Mutating a nanobody against Cas2

We start with a nanobody, a single antibody domain of 113 residues, that has no well-defined seat on its target. That target is the CRISPR-associated endoribonuclease Cas2 from Desulfovibrionaceae. Everything I say about structures and binding comes from computed predictions rather than measurements.

Here is the target: MFMSKITRHLIAYDISCDKERYKVSKILEGFGFRVQESVFECDLTTQLKGRLIAKLEHLQIETGFVSIYPLGSHKPKDIGNAPPRINENYSFVI

And here is the starting nanobody: QVQLVESGGGLVQPGRSLRLSCAASGYTISTRTVAWYRQAPGKQRELVASIVSGGYTDYADSVKGRFTISRDNGKNTVYLQMNSLKPEDTAVYYCNVGSPGYWGQGTQVTVSS

This is the structural model for those sequences.
Amino acid sequence: MFMSKITRHLIAYDISCDKERYKVSKILEGFGFRVQESVFECDLTTQLKGRLIAKLEHLQIETGFVSIYPLGSHKPKDIGNAPPRINENYSFVI
Amino acid sequence: QVQLVESGGGLVQPGRSLRLSCAASGYTISTRTVAWYRQAPGKQRELVASIVSGGYTDYADSVKGRFTISRDNGKNTVYLQMNSLKPEDTAVYYCNVGSPGYWGQGTQVTVSS
């Protein structure tokens, strides 16, 4: 059985122009959730990922880049006082 | 305990409408991508519609213009409005949230004259 599954992606950018960075940030806010200053997590199907990439390519960013890392089902290990992940699990403390 | 409960399915004549609901408990879905899938007898499960946390929506070509996915932030619920139903829309419809993904039990939609 094949399905276009929703998979988590980490999207990080390093862009020096404030206007370009803002435009990238606004697109990413429409698809996902900011987890650090220049890092978003987005839950994407293959089709949603393609549309996100097309929107980012349309911006023609010249002062940096955007990287997209598929995470699948892996969870990050947070060290320090990371904010809570938005309700991935309802906690049953075992 | 996380639970997704689909409802709103039924038997309808071609051309009619149904509204499916996916109500979540034990997990806040307003900030996650939620999708509706369907599986017809003898076929693979296929993606129908999705809505991302920021509100962008996407649809399978076969349902564009007829189906609308939406969410209600206050009710932790996602909907699928299905208009102009056709016999080929007959399937069990499932709600799915995020990765590693929670699935509902499914709700049957049957479109038959």

Residues are numbered sequentially along each chain, without an antibody numbering scheme. Every mutant is built on, and compared with, the best design so far, which I call the parent sequence.

1. With Y56W, in the nanobody's CDR2 loop, predicted affinity for the target stays about where it was. Tryptophan offers a broader aromatic surface than tyrosine, but neither version finds a reliable position on Cas2, so I can't assign either ring a partner. We keep the tyrosine.

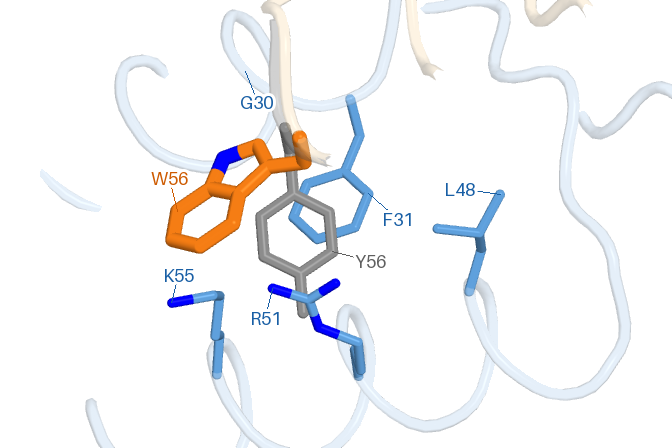
Y56W with target residues G30, F31, L48, R51 and K55, showing the old side chain in gray, the new one in orange and the target's residues in blue. Throughout, dashed lines are the polar contacts of just the one model drawn; the description keeps to bonds found in a majority of the models.

2. The nanobody bearing R32I, in CDR1, is predicted to stick to the target less well than the parent sequence. A long, positively charged side chain becomes a short, branched hydrophobic one. The charge or the reach may matter, but with both placements uncertain, that is only an inference. R32 stays.

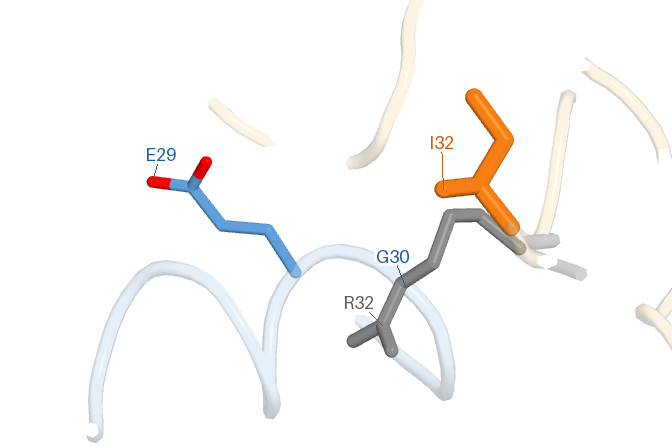
R32I with target residues E29 and G30, the old binder laid onto the new pose.

3. The computed binding outcome for V52G, set against the parent sequence, is a loss. Glycine removes a small hydrophobic side chain from CDR2 and gives the backbone more freedom. Either change could be costly, though there is no dependable docking arrangement to tell us which.

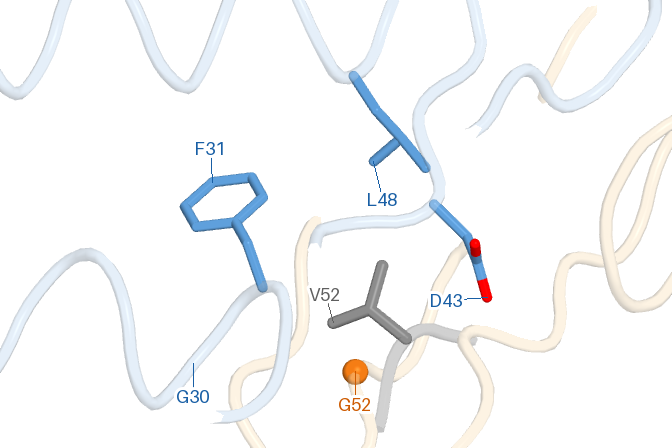
V52G with target residues G30, F31, D43 and L48.

4. If I had to sum up the prediction for Y102R in a word, it would be worse. This trades an aromatic ring in CDR3 for a flexible, positively charged chain. The nanobody remains unsettled on the target, so contacts offer no explanation, and we keep Y102.

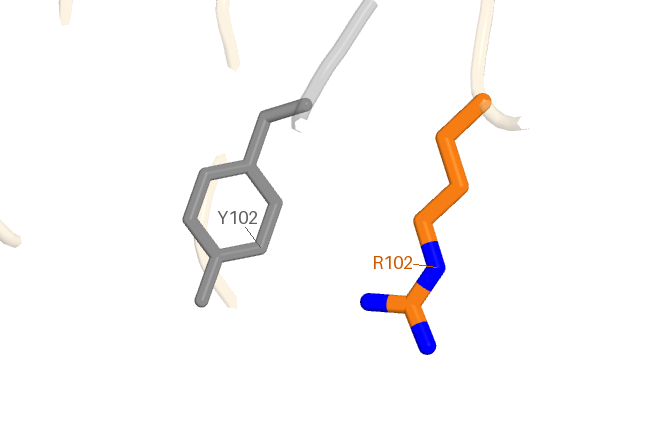
Y102R, with the old binder laid onto the new pose and no target residue close enough to be drawn.

5. With G26S, affinity will probably stay put. Serine adds a small polar side chain to CDR1 and restricts the backbone somewhat, but it forms no lasting contact with Cas2. The position appears to tolerate the mutation without profiting from it, and the parent sequence is unchanged.

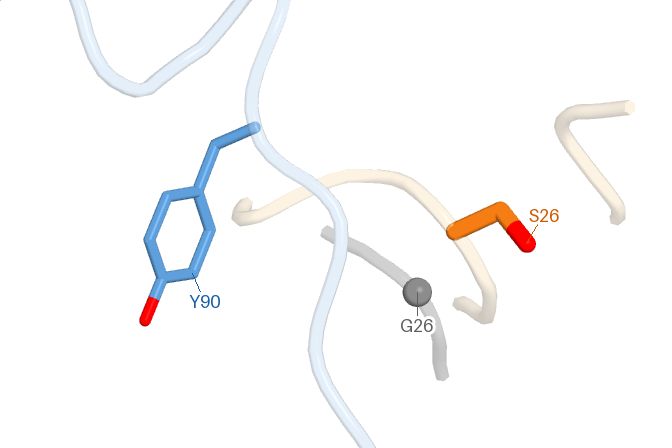
G26S with target residue Y90.

6. The mutant carrying G54F is expected to hold the target more weakly than the parent sequence. Here a CDR2 residue with no side chain acquires a bulky hydrophobic ring. Glycine allows turns that other residues find difficult, so the loop may be strained, but neither model is certain enough to show it.

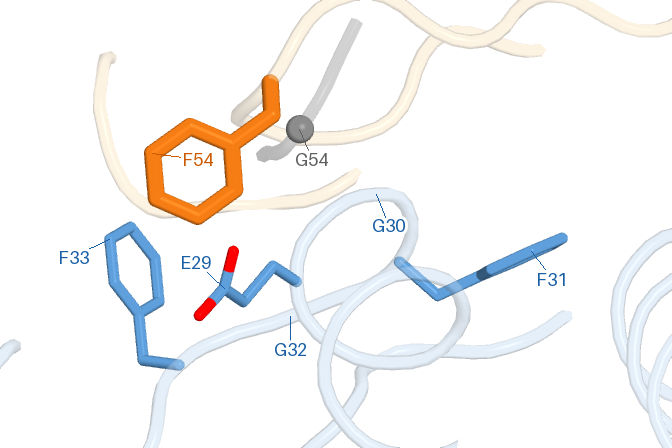
G54F with target residues E29, G30, F31, G32 and F33.

7. For G54Y, the modelled binding outcome is a loss. Tyrosine adds a hydroxyl to the ring we just tried, and the nanobody still has no clear footing. Taking the two aromatic mutants together, I infer that this position prefers glycine's small size or flexibility. The starting design remains the parent sequence.

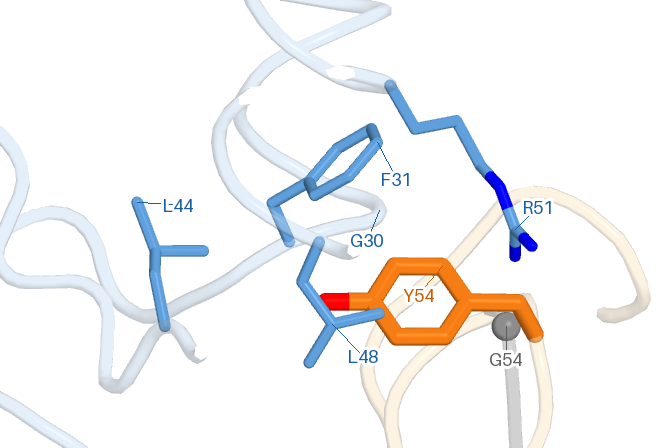
G54Y with target residues G30, F31, L44, L48 and R51, the old binder laid onto the new pose.

8. My short verdict on S99D, in CDR3, is far better predicted binding. The nanobody now takes up a recognizable position, with its T33 against target I6 and D43, and its Y56 and D58 against target R51. Yet the new aspartate has no consistent partner on Cas2, so its own contacts don't explain the gain. Perhaps the negative charge influences the loop's shape or the overall electrostatics. S99D is carried forward as the new parent sequence.

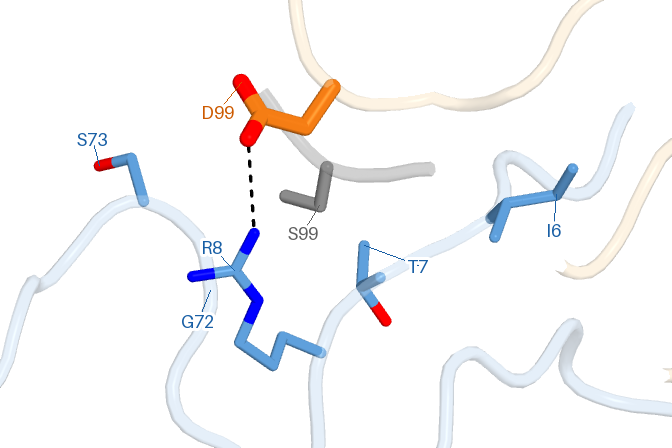
S99D with target residues I6, T7, R8, G72 and S73.

9. With D58F, in CDR2, affinity is predicted to fall. In the parent sequence, D58 lies against target R51 and forms a salt bridge with it. Phenylalanine cannot pair charges, and the nanobody docks differently, with the ring against target I6, D43 and F92. This new packing apparently fails to make up for the arrangement that was lost.

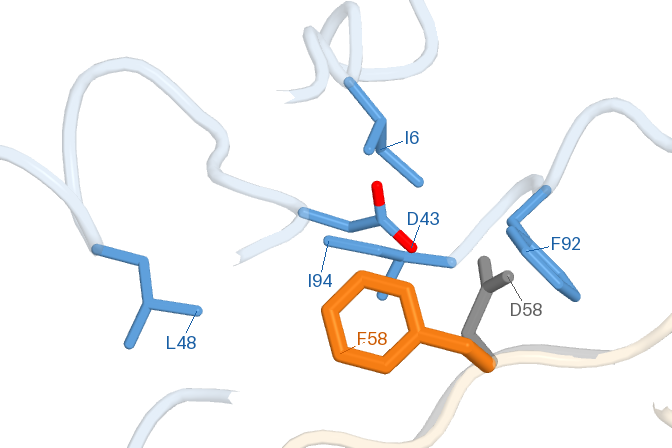
D58F with target residues I6, D43, L48, F92 and I94, the old binder laid onto the new pose.

10. The nanobody bearing T33I is predicted to grip Cas2 far less well than the parent sequence. T33, in CDR1, nestles against target I6 and D43 and hydrogen bonds to the D43 backbone. Isoleucine keeps the branched shape but is larger and has no hydroxyl, and the mutant loses its defined position. The site probably needs a small side chain that can make that bond.

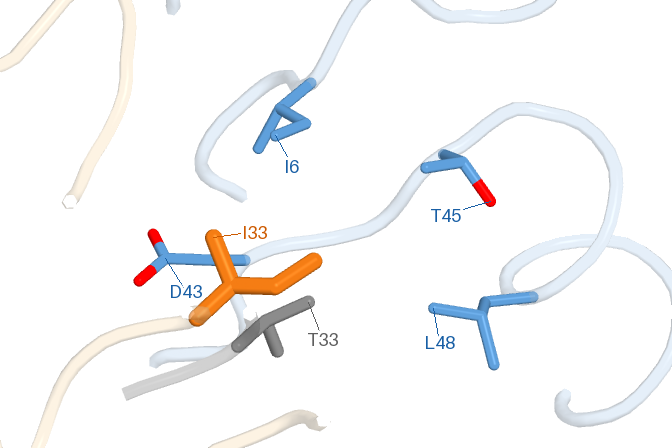
T33I with target residues I6, D43, T45 and L48.

11. The computed outcome for D58Y, relative to the parent sequence, is a large loss. Aspartate's salt bridge with target R51 is given up, and no reliable docking arrangement takes its place. Tyrosine can hydrogen bond, but like phenylalanine it is bulky and uncharged, and either property could be the trouble.

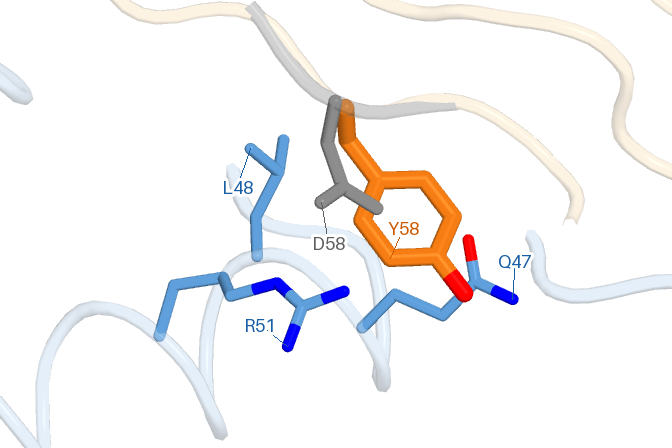
D58Y with target residues Q47, L48 and R51, the mutant laid onto the earlier design's pose.

12. In a word, the prediction for S53T is neutral. S53, in CDR2, only brushes target F31, G32 and F33. Threonine keeps the hydroxyl, adds a methyl group and rests more firmly on target G32, while the nanobody's Y37 loses its contact with target S4. These small changes may cancel, and we keep the serine.

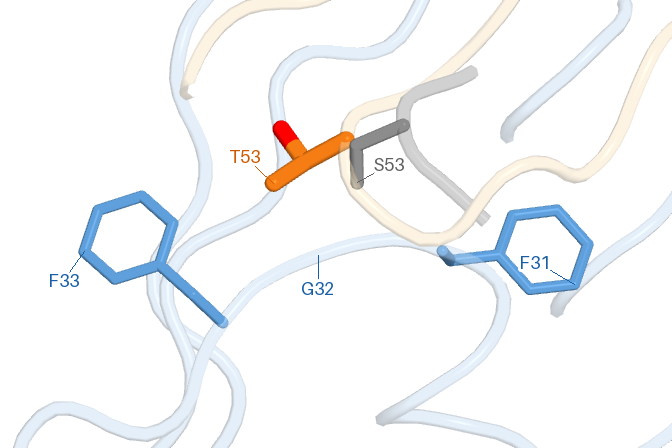
S53T with target residues F31, G32 and F33.

13. With D58E, we expect affinity to drop sharply. Glutamate retains the salt bridge to target R51 and, being one carbon longer, packs against target Q47 and L48. Elsewhere, the nanobody's L47 picks up target S4, its Y37 and R45 lose target M3, and its K64 moves away from the like-charged target R51. So keeping the charge is not enough. All three replacements for D58 are larger than aspartate, which suggests that a compact side chain matters here.

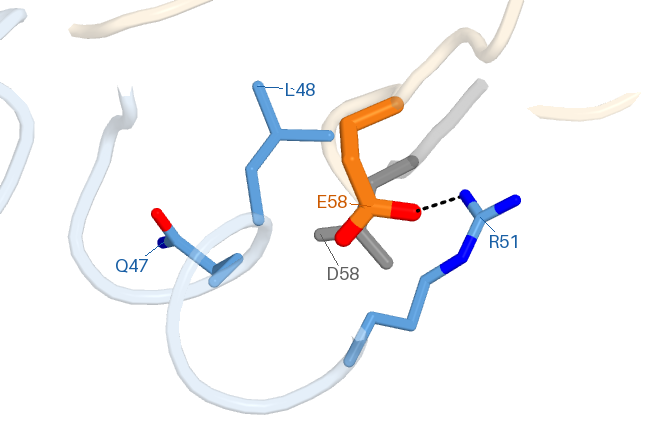
D58E with target residues Q47, L48 and R51.

14. The mutant carrying N96R, in CDR3, is modelled as binding far more weakly than the parent sequence. N96 only grazes target I6, yet with arginine the nanobody no longer settles in one place. A long cationic chain may be hard to fit beside that hydrophobic residue and its positively charged neighbour, target K5. A light contact need not mean there is room to spare.

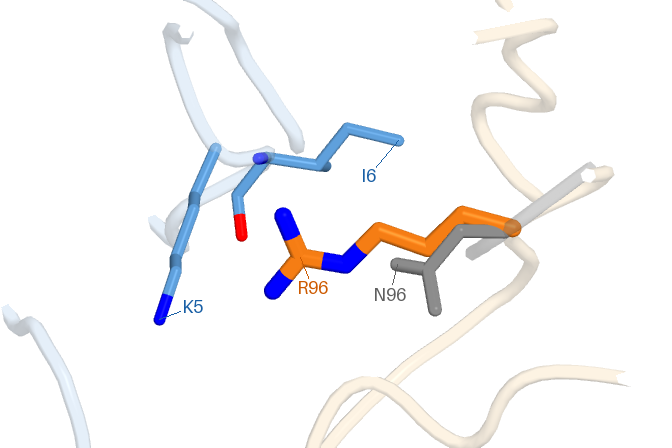
N96R with target residues K5 and I6, the mutant laid onto the earlier design's pose.

15. For Y56D, the predicted binding outcome against the parent sequence is a gain. Y56 lies across target F31, L48, R51 and K55, whereas aspartate makes only glancing contact with them, and the nanobody shifts. Its R32 gains target F33 and its L47 gains target S4 and K5, while its T33 and A35 leave target I6 and its Y37 leaves target M3. A negative charge may suit the neighbourhood of R51 and K55, although no salt bridge appears. Shedding the ring, which tryptophan did not do, may also permit a better fit. Y56D joins S99D in the parent sequence.

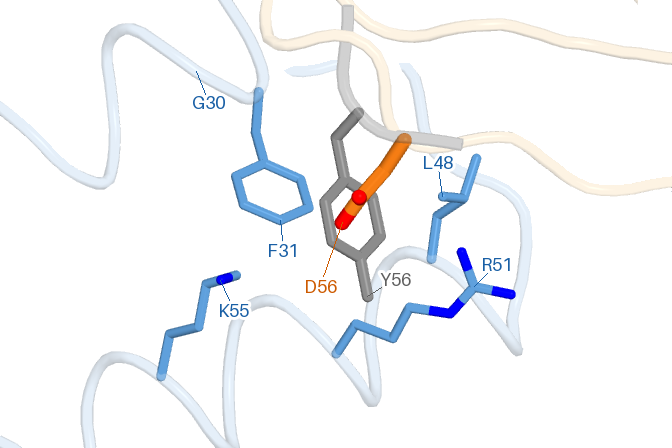
Y56D with target residues G30, F31, L48, R51 and K55.

16. If I had to give the prediction for V97T one word, it would be worse. V97, in CDR3, packs against target I86, a natural hydrophobic match. Threonine is similar in shape but polar, and it only skims target I6 and D43 as the nanobody shifts. The nanobody's T33 and A35 regain target I6 and its Y37 regains target M3, but its Y27, R32 and L47 lose target I86, F33 and S4, respectively. Valine probably helps hold the more favourable arrangement, so it stays.

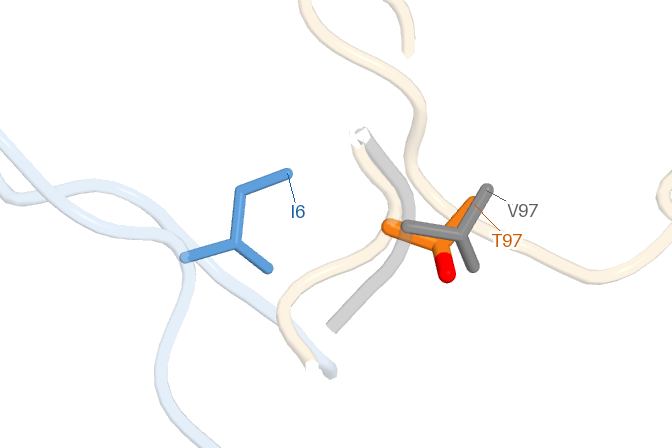
V97T with target residue I6, the old binder laid onto the new pose.

The best design overall is therefore Y56D/S99D, which is predicted to bind far better than the starting nanobody, with moderate confidence in its modelled interface.

Here is its sequence: QVQLVESGGGLVQPGRSLRLSCAASGYTISTRTVAWYRQAPGKQRELVASIVSGGDTDYADSVKGRFTISRDNGKNTVYLQMNSLKPEDTAVYYCNVGDPGYWGQGTQVTVSS

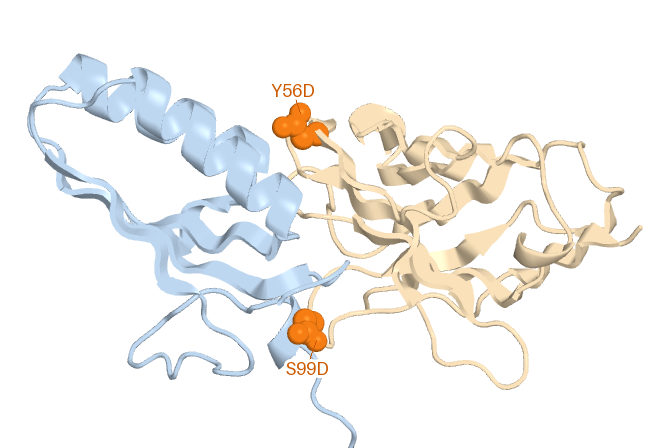
The whole final complex, with the target in pale blue, the nanobody in pale orange and the side chains of Y56D/S99D as orange spheres.

So what does this target want from a binder? The predictions favor hydrophobic cover for target I86, supplied by the nanobody's Y27, V97 and Y102, while the backbones of its D99 and G101 hydrogen bond to target N87. In CDR1, they favor a long, positive R32, which reaches target F33 and I86 and forms a salt bridge with target D43, and a small, polar T33, which bonds to the D43 backbone. The nanobody's framework residue L47 adds packing against target S4, K5 and I6.

In CDR2, the models favor compact side chains. The nanobody's hydrophobic V52 meets target F31 and L48, its S53 hydrogen bonds to the target backbone from E29 to G32, and its G54 makes a backbone-to-backbone bond with target G30. The backbone of its T57 bonds to target R51. Its D58, paired with R51 before Y56D, now hydrogen bonds to target T45 and lies against target Q47 and L48.

Aspartate is favored at nanobody positions 56 and 99, though apparently for indirect reasons. The predictions argue against aromatic rings at 54, larger side chains at 58, isoleucine at 32 or 33, glycine at 52, arginine at 96 or 102, and a polar threonine at 97.